A binder for this site has to satisfy two kinds of chemistry at once: strand backbones that need hydrogen-bond partners, and aromatic and aliphatic side chains that need shelter from water. The target is a CRISPR-associated protein Cas6 C-terminal domain-containing protein from Campylobacterales, and the starting design is a 63-residue minibinder with one strand and two helices. All structures and binding effects here are computed, not measured.

Target sequence: MYYQFYEHKNDYHKYRLDFELNKSYYDFNFYLFCDAVSSLPIIISAFHFLLTKQGLGKECKKISDFKIFVNDEECYKNNRIVLPENYTKNITINEIYENIILECIMPLRIKQKNQFVRAENLDLKTLINSIYQRQMRLLGREYKKFPYEIKGEITKRNLYFKDLMRLSNRQNTTMQIGGLMGNMEIRGLSKECYEVLKLGEIIGVGKQCVFGLGKIQIKEFNG

Starting binder: MDDDDEDGFGGVVNVGKYSKFKLRIYIKKPKDMSELEFLYLVIDEALDLIKKKDPKEILKVVQ

Folding the sequences together gives this model.
Amino acid sequence: MYYQFYEHKNDYHKYRLDFELNKSYYDFNFYLFCDAVSSLPIIISAFHFLLTKQGLGKECKKISDFKIFVNDEECYKNNRIVLPENYTKNITINEIYENIILECIMPLRIKQKNQFVRAENLDLKTLINSIYQRQMRLLGREYKKFPYEIKGEITKRNLYFKDLMRLSNRQNTTMQIGGLMGNMEIRGLSKECYEVLKLGEIIGVGKQCVFGLGKIQIKEFNG
Amino acid sequence: MDDDDEDGFGGVVNVGKYSKFKLRIYIKKPKDMSELEFLYLVIDEALDLIKKKDPKEILKVVQ
Repeated sequence: MYYQFYEHKNDYHKYRLDFELNKSYYDFNFYLFCDAVSSLPIIISAFHFLLTKQGLGKECKKISDFKIFVNDEECYKNNRIVLPENYTKNITINEIYENIILECIMPLRIKQKNQFVRAENLDLKTLINSIYQRQMRLLGREYKKFPYEIKGEITKRNLYFKDLMRLSNRQNTTMQIGGLMGNMEIRGLSKECYEVLKLGEIIGVGKQCVFGLGKIQIKEFNG
Repeated sequence: MDDDDEDGFGGVVNVGKYSKFKLRIYIKKPKDMSELEFLYLVIDEALDLIKKKDPKEILKVVQ
């Protein structure tokens, strides 16, 4: 197998994280992209080791009540992790929609001209270029503007800035992780513009996706 | 928009393959810690293990 994920991933991390906060459990979702998918076994094993051998936090509290899923299939039973032979997925877009509602589930931190874009100034071009730039970086390519005409219009805008802070347990410091929240209605999308936005649902949008930022959800509608 | 076709994408947006891993933990967080602090504790400590431990030692659980 390999630990090459960590030693070969030094400039741009090819993963993202998100969380689902619930009443009775906590879900941690870790998405691996491109050549980083080969590191899945070591990553799962590290979480298992943390929970069952090292124990969590200063008190080294071991945890036995957990489940592990790979591509939505449970893979931990009888103290064994059994990975499917093929644990990768392809991104496919089977149907094109012109109209969507885009929800910001976790804060979006989008930069333009070295400044974070404010809620009143986020436009479709900036949003699409941000996702396209992230796509290029995940693929290991240089910055390139989105190569198609931007077609579509934000017809409803309910965006605001939400301030969030992160305490670093390792460094005992705080980090600003706030960004844009809310939703937008977007109409008249071309095929290519819709496809990039759907890609953003998988890869995340903007900066600091490795800390769980930039999660969006798209709901398509007709007419 | 720049119309240069350096990458040969041909209008298809793609990042290739991906994998999703989900860890579901059934415990209450420590009382003296916010939910966000707890979430980052778990992530930070797991990533630290990947940096510091011999992979053979960690991978013993995967059979």

Every mutation is in the binder. Each variant is built on and compared with the reference, the best design so far, which at first is the starting binder.

## Variant 1: Two loops

Does G11->F + Q63->D bind better or worse than the reference? Worse; predicted binding drops. Binder G11 has no steady partner, whereas F11 reaches target F146, Y148 and E195. At the binder's tail, D63 turns a contact with target R80 into a salt bridge and bonds to the backbone of target I81. These apparent gains do not explain the loss.

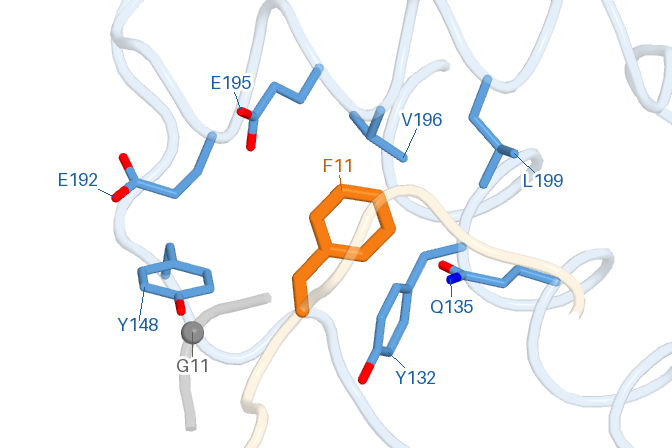
G11->F near target Y148 and E195, with the old residue in gray, the new in orange and target residues in blue. Here and below, any dashes link polar atoms that lie close in one sampled model; a bond that most other predictions lack is treated as absent in the text.

## Variant 2: The strand's start

How is binding affected by Y18->F + K20->Y? Negatively, in the prediction. Binder K20 normally bonds to the backbone of target N71 and forms a salt bridge with target D72. The pose shifts: Y20 takes Y18's place beside target Y31, F33 and K89, while F18 moves toward target L138 and I203. This stretch of strand changes register, pairing with different backbone partners.

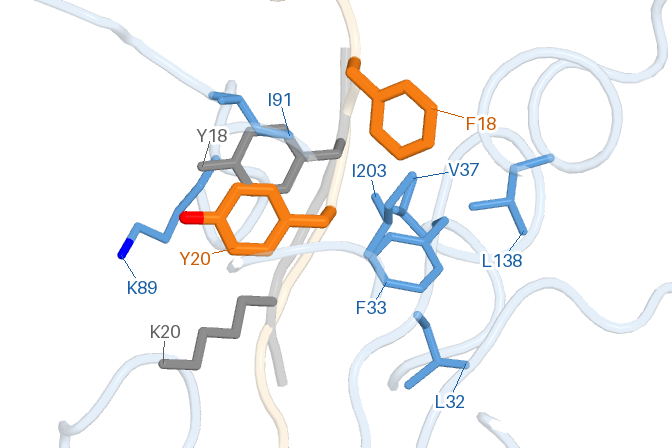
Y18->F + K20->Y near target F33, K89 and L138, with the old binder overlaid on the new pose.

## Variant 3: A loop and the second helix

Does K29->P + I58->V make a weaker binder? Not weaker, just equivalent as modelled. Binder P29 rests against target Y26, which lysine only grazes, and the smaller V58 still meets target I42, S45 and A46. The largely preserved contacts fit the result.

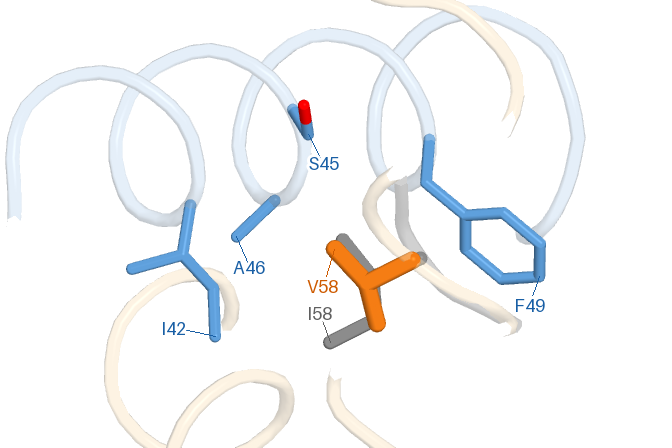
I58->V beside target I42, S45 and A46.

## Variant 4: Along the first helix

Is F38->Y + E45->D + K51->G a better or worse choice? Worse; computed binding falls. Binder Y38 keeps target Y26 and L56, D45 keeps target L50 and the hydrogen bond to G57, and position 51 has no steady partner either way. The contacts offer no explanation, though glycine and aspartate may destabilize the helix.

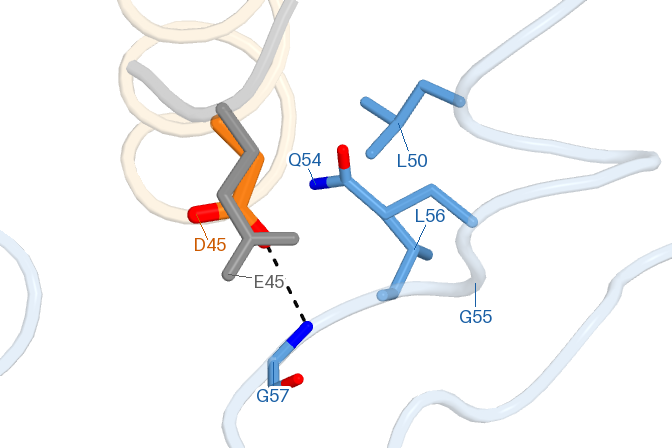
E45->D beside target L50 and G57.

## Variant 5: Two isoleucines

What does I25->W + I58->P do to binding? Very little is predicted. On the binder's strand, W25 keeps target F28 but trades L51 and I63 for contacts with Y26 and F66. In the second helix, P58 withdraws from target I42 and A46. New contacts between the first helix and target V210 and F211 may compensate.

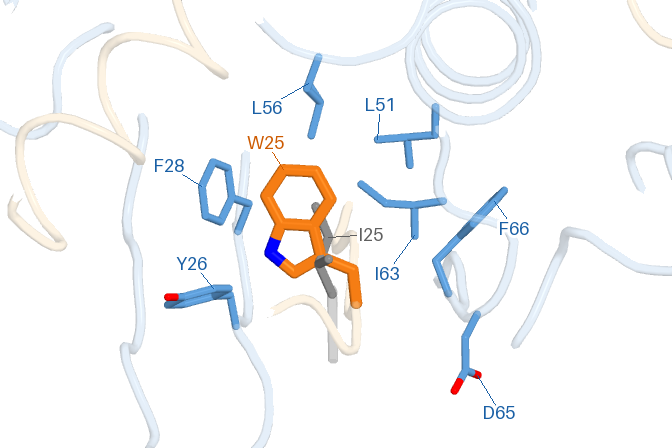
I25->W among target Y26, F28 and F66.

## Variant 6: Three separate sites

Would F9->W + E45->M + V61->D weaken binding? No, the prediction is about level. The binder's loop residue 9 moves from target L139 and R141 to I93. In the helices, M45 exchanges a hydrogen bond to target G57 for contact with L56, while D61 leaves target S45 and gains a backbone bond to I81. These trades may cancel.

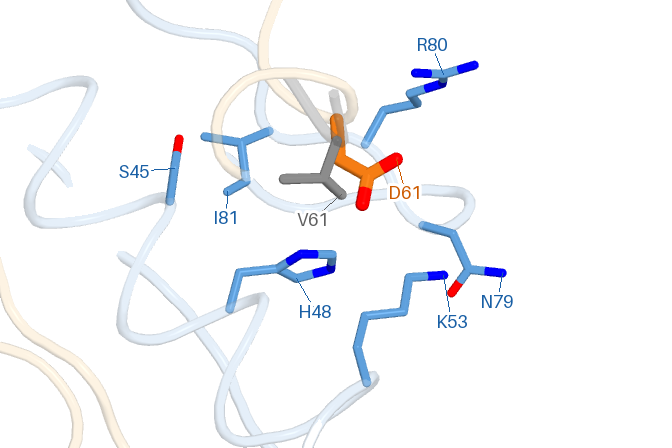
V61->D near target S45, H48 and I81.

## Variant 7: Loop, strand and helix

Does V12->I + F21->Y + E37->Q bind better or worse? Neither; modelled binding is about the same. Binder I12 settles against target F146, Y148 and V196, while Q37 loosens its contact with target L167. On the strand, Y21 keeps phenylalanine's pocket of target F30, L40, I43, I44 and F47, which suggests room for a hydroxyl.

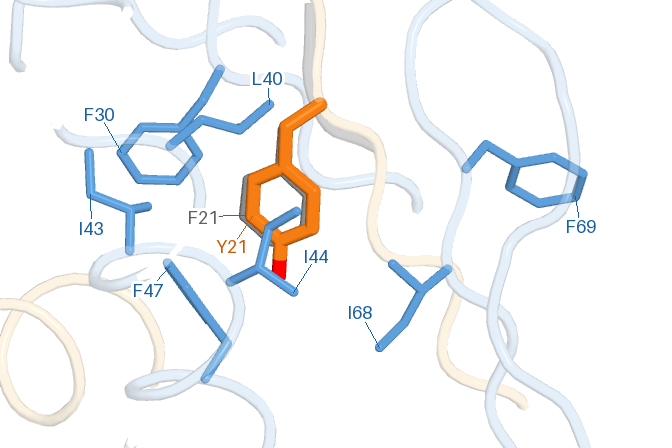
F21->Y among target F30, L40, I44 and F47.

## Variant 8: Strand end and first helix

How does binding respond to Y26->I + I50->V? Positively, by prediction. Binder I26 retains the backbone bond to target D65 but gives up tyrosine's contacts with target Y25, F66 and K67. Binder V50 keeps target I43 and swaps A46 for I42. Isoleucine's preference for strands may help, but neither mutation is tested alone. Both carry forward into the new reference.

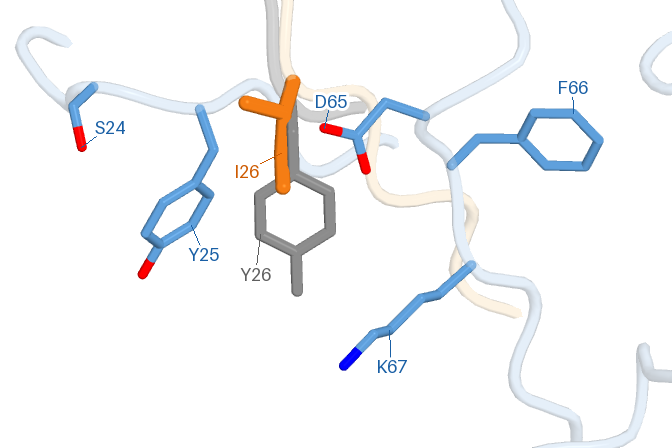
Y26->I beside target Y25, D65 and K67.

## Variant 9: Strand and second helix

Is Y18->F + K20->Y + I58->V a weaker binder? Yes, it is predicted to be far weaker. The register slips again: F18 moves toward target L138, Y20 leaves target N71 and D72, and binder F21 now pairs with target L32. Binder V58 trades target A46 for S45. The displaced strand may fit poorly, though the valine could contribute.

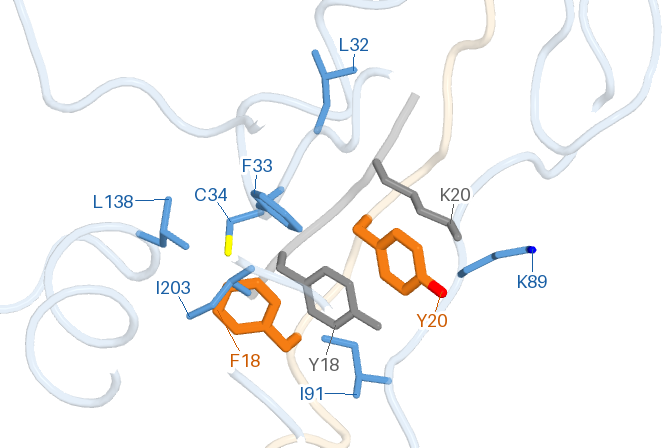
Y18->F + K20->Y near target F33, C34 and I91, with the old binder overlaid on the new pose.

## Variant 10: Three aliphatic positions

Does L23->I + I25->L + L39->Y bind better or worse than the reference? Better; predicted binding improves. On the strand, I23 keeps target F47 and trades side-chain contacts with F28, L51 and F66 for I68, while L25 retains target F28 and L51. In the first helix, Y39 preserves leucine's aromatic neighbors and adds hydrogen bonds to the backbone of target E20 and D27. A ring with a polar tip plausibly suits this spot, although its share is not isolated. All three mutations join the reference.

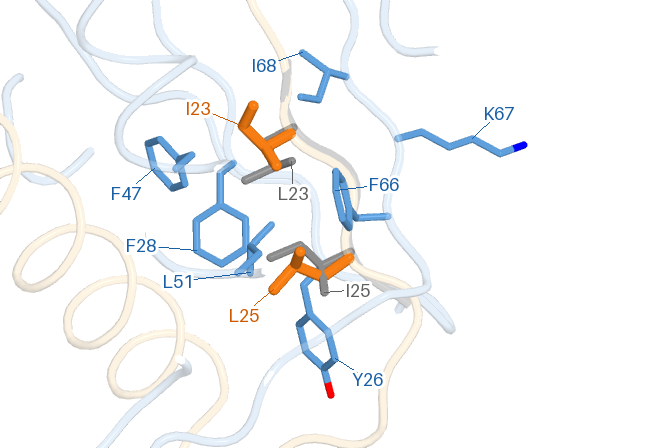
L23->I + I25->L among target F28, F47, L51 and I68.

## Variant 11: Three strand positions

How is binding affected by Y18->F + K20->Y + F21->N? Hardly at all, as computed. Binder F18 and Y20 shift as before. Residue 21 leaves the pocket around target F30 and F47, and as asparagine it hydrogen-bonds to target T88 and the backbone of V37 and Y87. A polar side chain may suit the shifted register, so a shift need not be costly.

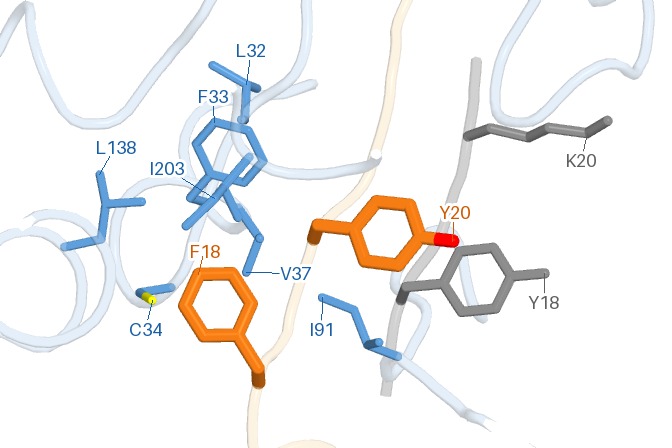
Y18->F + K20->Y near target F33, V37 and I91, with the old binder overlaid on the new pose.

## Variant 12: Strand neighbors

Does Y18->F + S19->R weaken the binder? Yes, predicted binding is much weaker. Both residues keep their backbone bonds, but F18 loses target N90 and I202, and R19 exchanges target Y87 for L40. Placing a long, charged arginine against target V37 and L40 may be costly where a small serine fits.

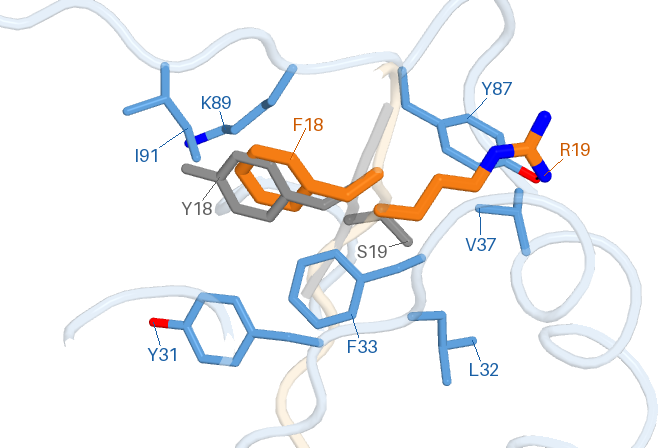
Y18->F + S19->R near target F33, V37 and Y87.

## Variant 13: One site in each helix

Is K51->E + I58->V better or worse? Worse; modelled binding declines. Binder E51 gains contact with target Y6 and a salt bridge to R170, where lysine has no steady partner. However, V58 loses isoleucine's hold on target I42, A46 and F49. Since position 58 tolerates substitution in variants 3 and 5, the cost may depend on the combination.

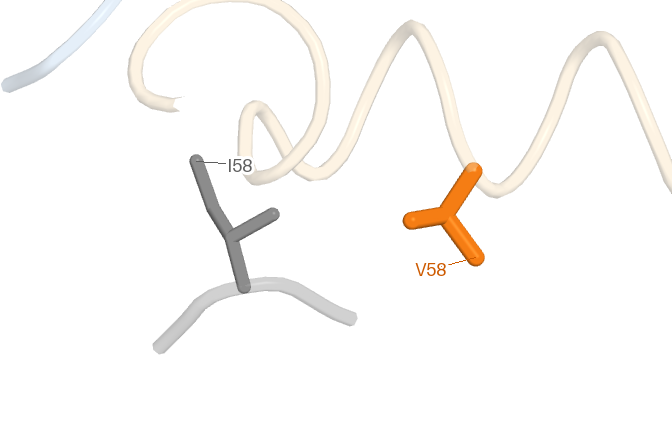
I58->V with the old binder overlaid on the new pose and no target residue near enough to draw.

## Variant 14: Strand and first helix

What is the effect of K20->Y + F21->N + L36->R? Strongly negative for predicted binding. The strand shifts, pairing Y20 with target K89 and N21 with target L32. Binder L36 lies against target F19, L21, L164 and M165, but R36 keeps only M165. Variant 11 tolerates a similar shift, so the arginine, the absence of Y18->F, or both may be responsible.

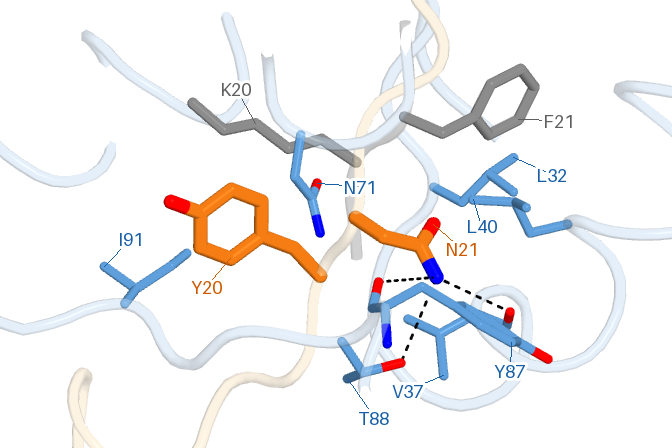
K20->Y + F21->N near target L32, V37 and T88, with the old binder overlaid on the new pose.

## Variant 15: Two polar replacements

Would I27->T + L47->K bind more weakly? No, it is expected to be equivalent. In the binder's loop, T27 keeps target Y26 but loses I63. In the first helix, the loosely engaged L47 becomes a lysine that bonds to the backbone of target Q4 and F5, perhaps offsetting that loss.

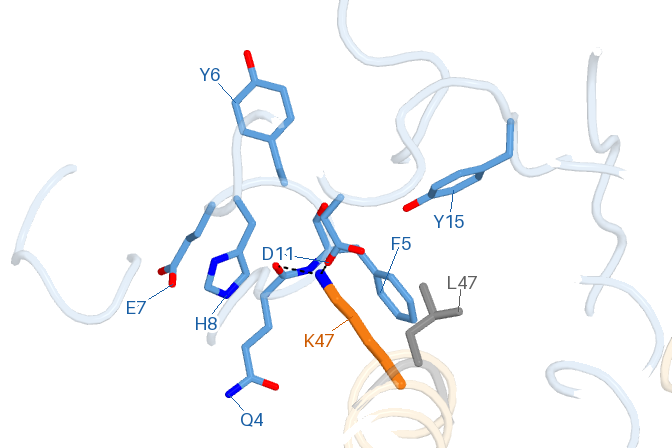
L47->K near target Q4, F5 and Y15.

## Variant 16: Moving a charge

Does E45->H + V61->E bind better or worse? Far worse; predicted binding drops sharply. In the first helix, H45 keeps target L50 but loses the hydrogen bond to G57. In the second, E61 hydrogen-bonds to target H48 but leaves S45, R80 and I81, including the backbone pairing. Variant 6 tolerates losing the G57 bond while pairing with target I81, so the lost pairing or the histidine itself may matter more.

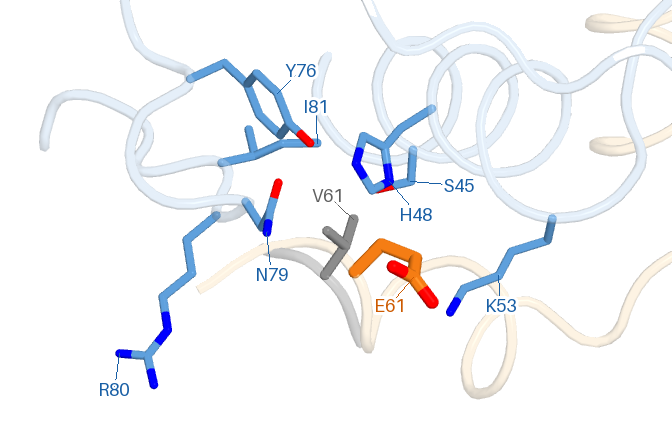
V61->E near target H48, R80 and I81.

## What the predictions favor

The best design is variant 10, carrying L23->I + I25->L + Y26->I + L39->Y + I50->V. It is predicted to bind far better than the start, and its interface is modelled with confidence.

Final binder: MDDDDEDGFGGVVNVGKYSKFKIRLIIKKPKDMSELEFYYLVIDEALDLVKKKDPKEILKVVQ

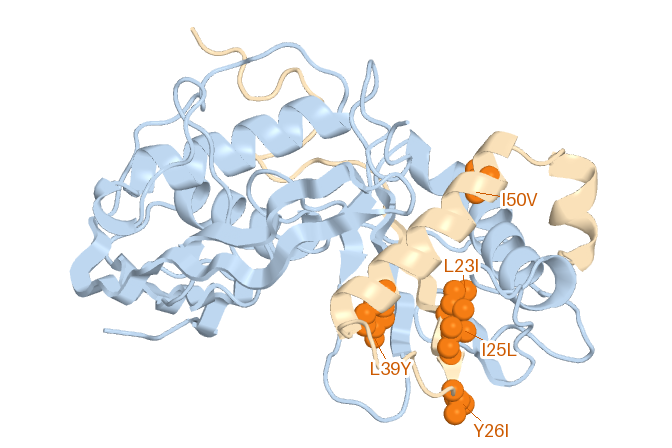
The final complex, with the target in pale blue, the binder in pale orange and the mutated side chains as orange spheres.

The predictions favor a binder strand that pairs with target backbone on both edges. Along it, they favor tyrosine at 18, a small residue at 19, an aromatic ring at 21 and aliphatic side chains at 23, 25 and 26. Positive charges at binder positions 20, 22 and 24 meet target D72 and D27. The helices supply hydrophobic cover through L36, V50 and I58, a hydrogen-bonding ring at 39, and backbone pairing from 61 to target I81.

The predictions argue against combinations that put arginine at binder position 19 or 36, glycine at 51, or histidine at 45 with glutamate at 61. K20->Y is also risky: every variant carrying it shifts the pose, and none improves. An added salt bridge or aromatic contact is not enough to expect tighter binding, so the favored course is to preserve the strand's register and the hydrophobic fit around it.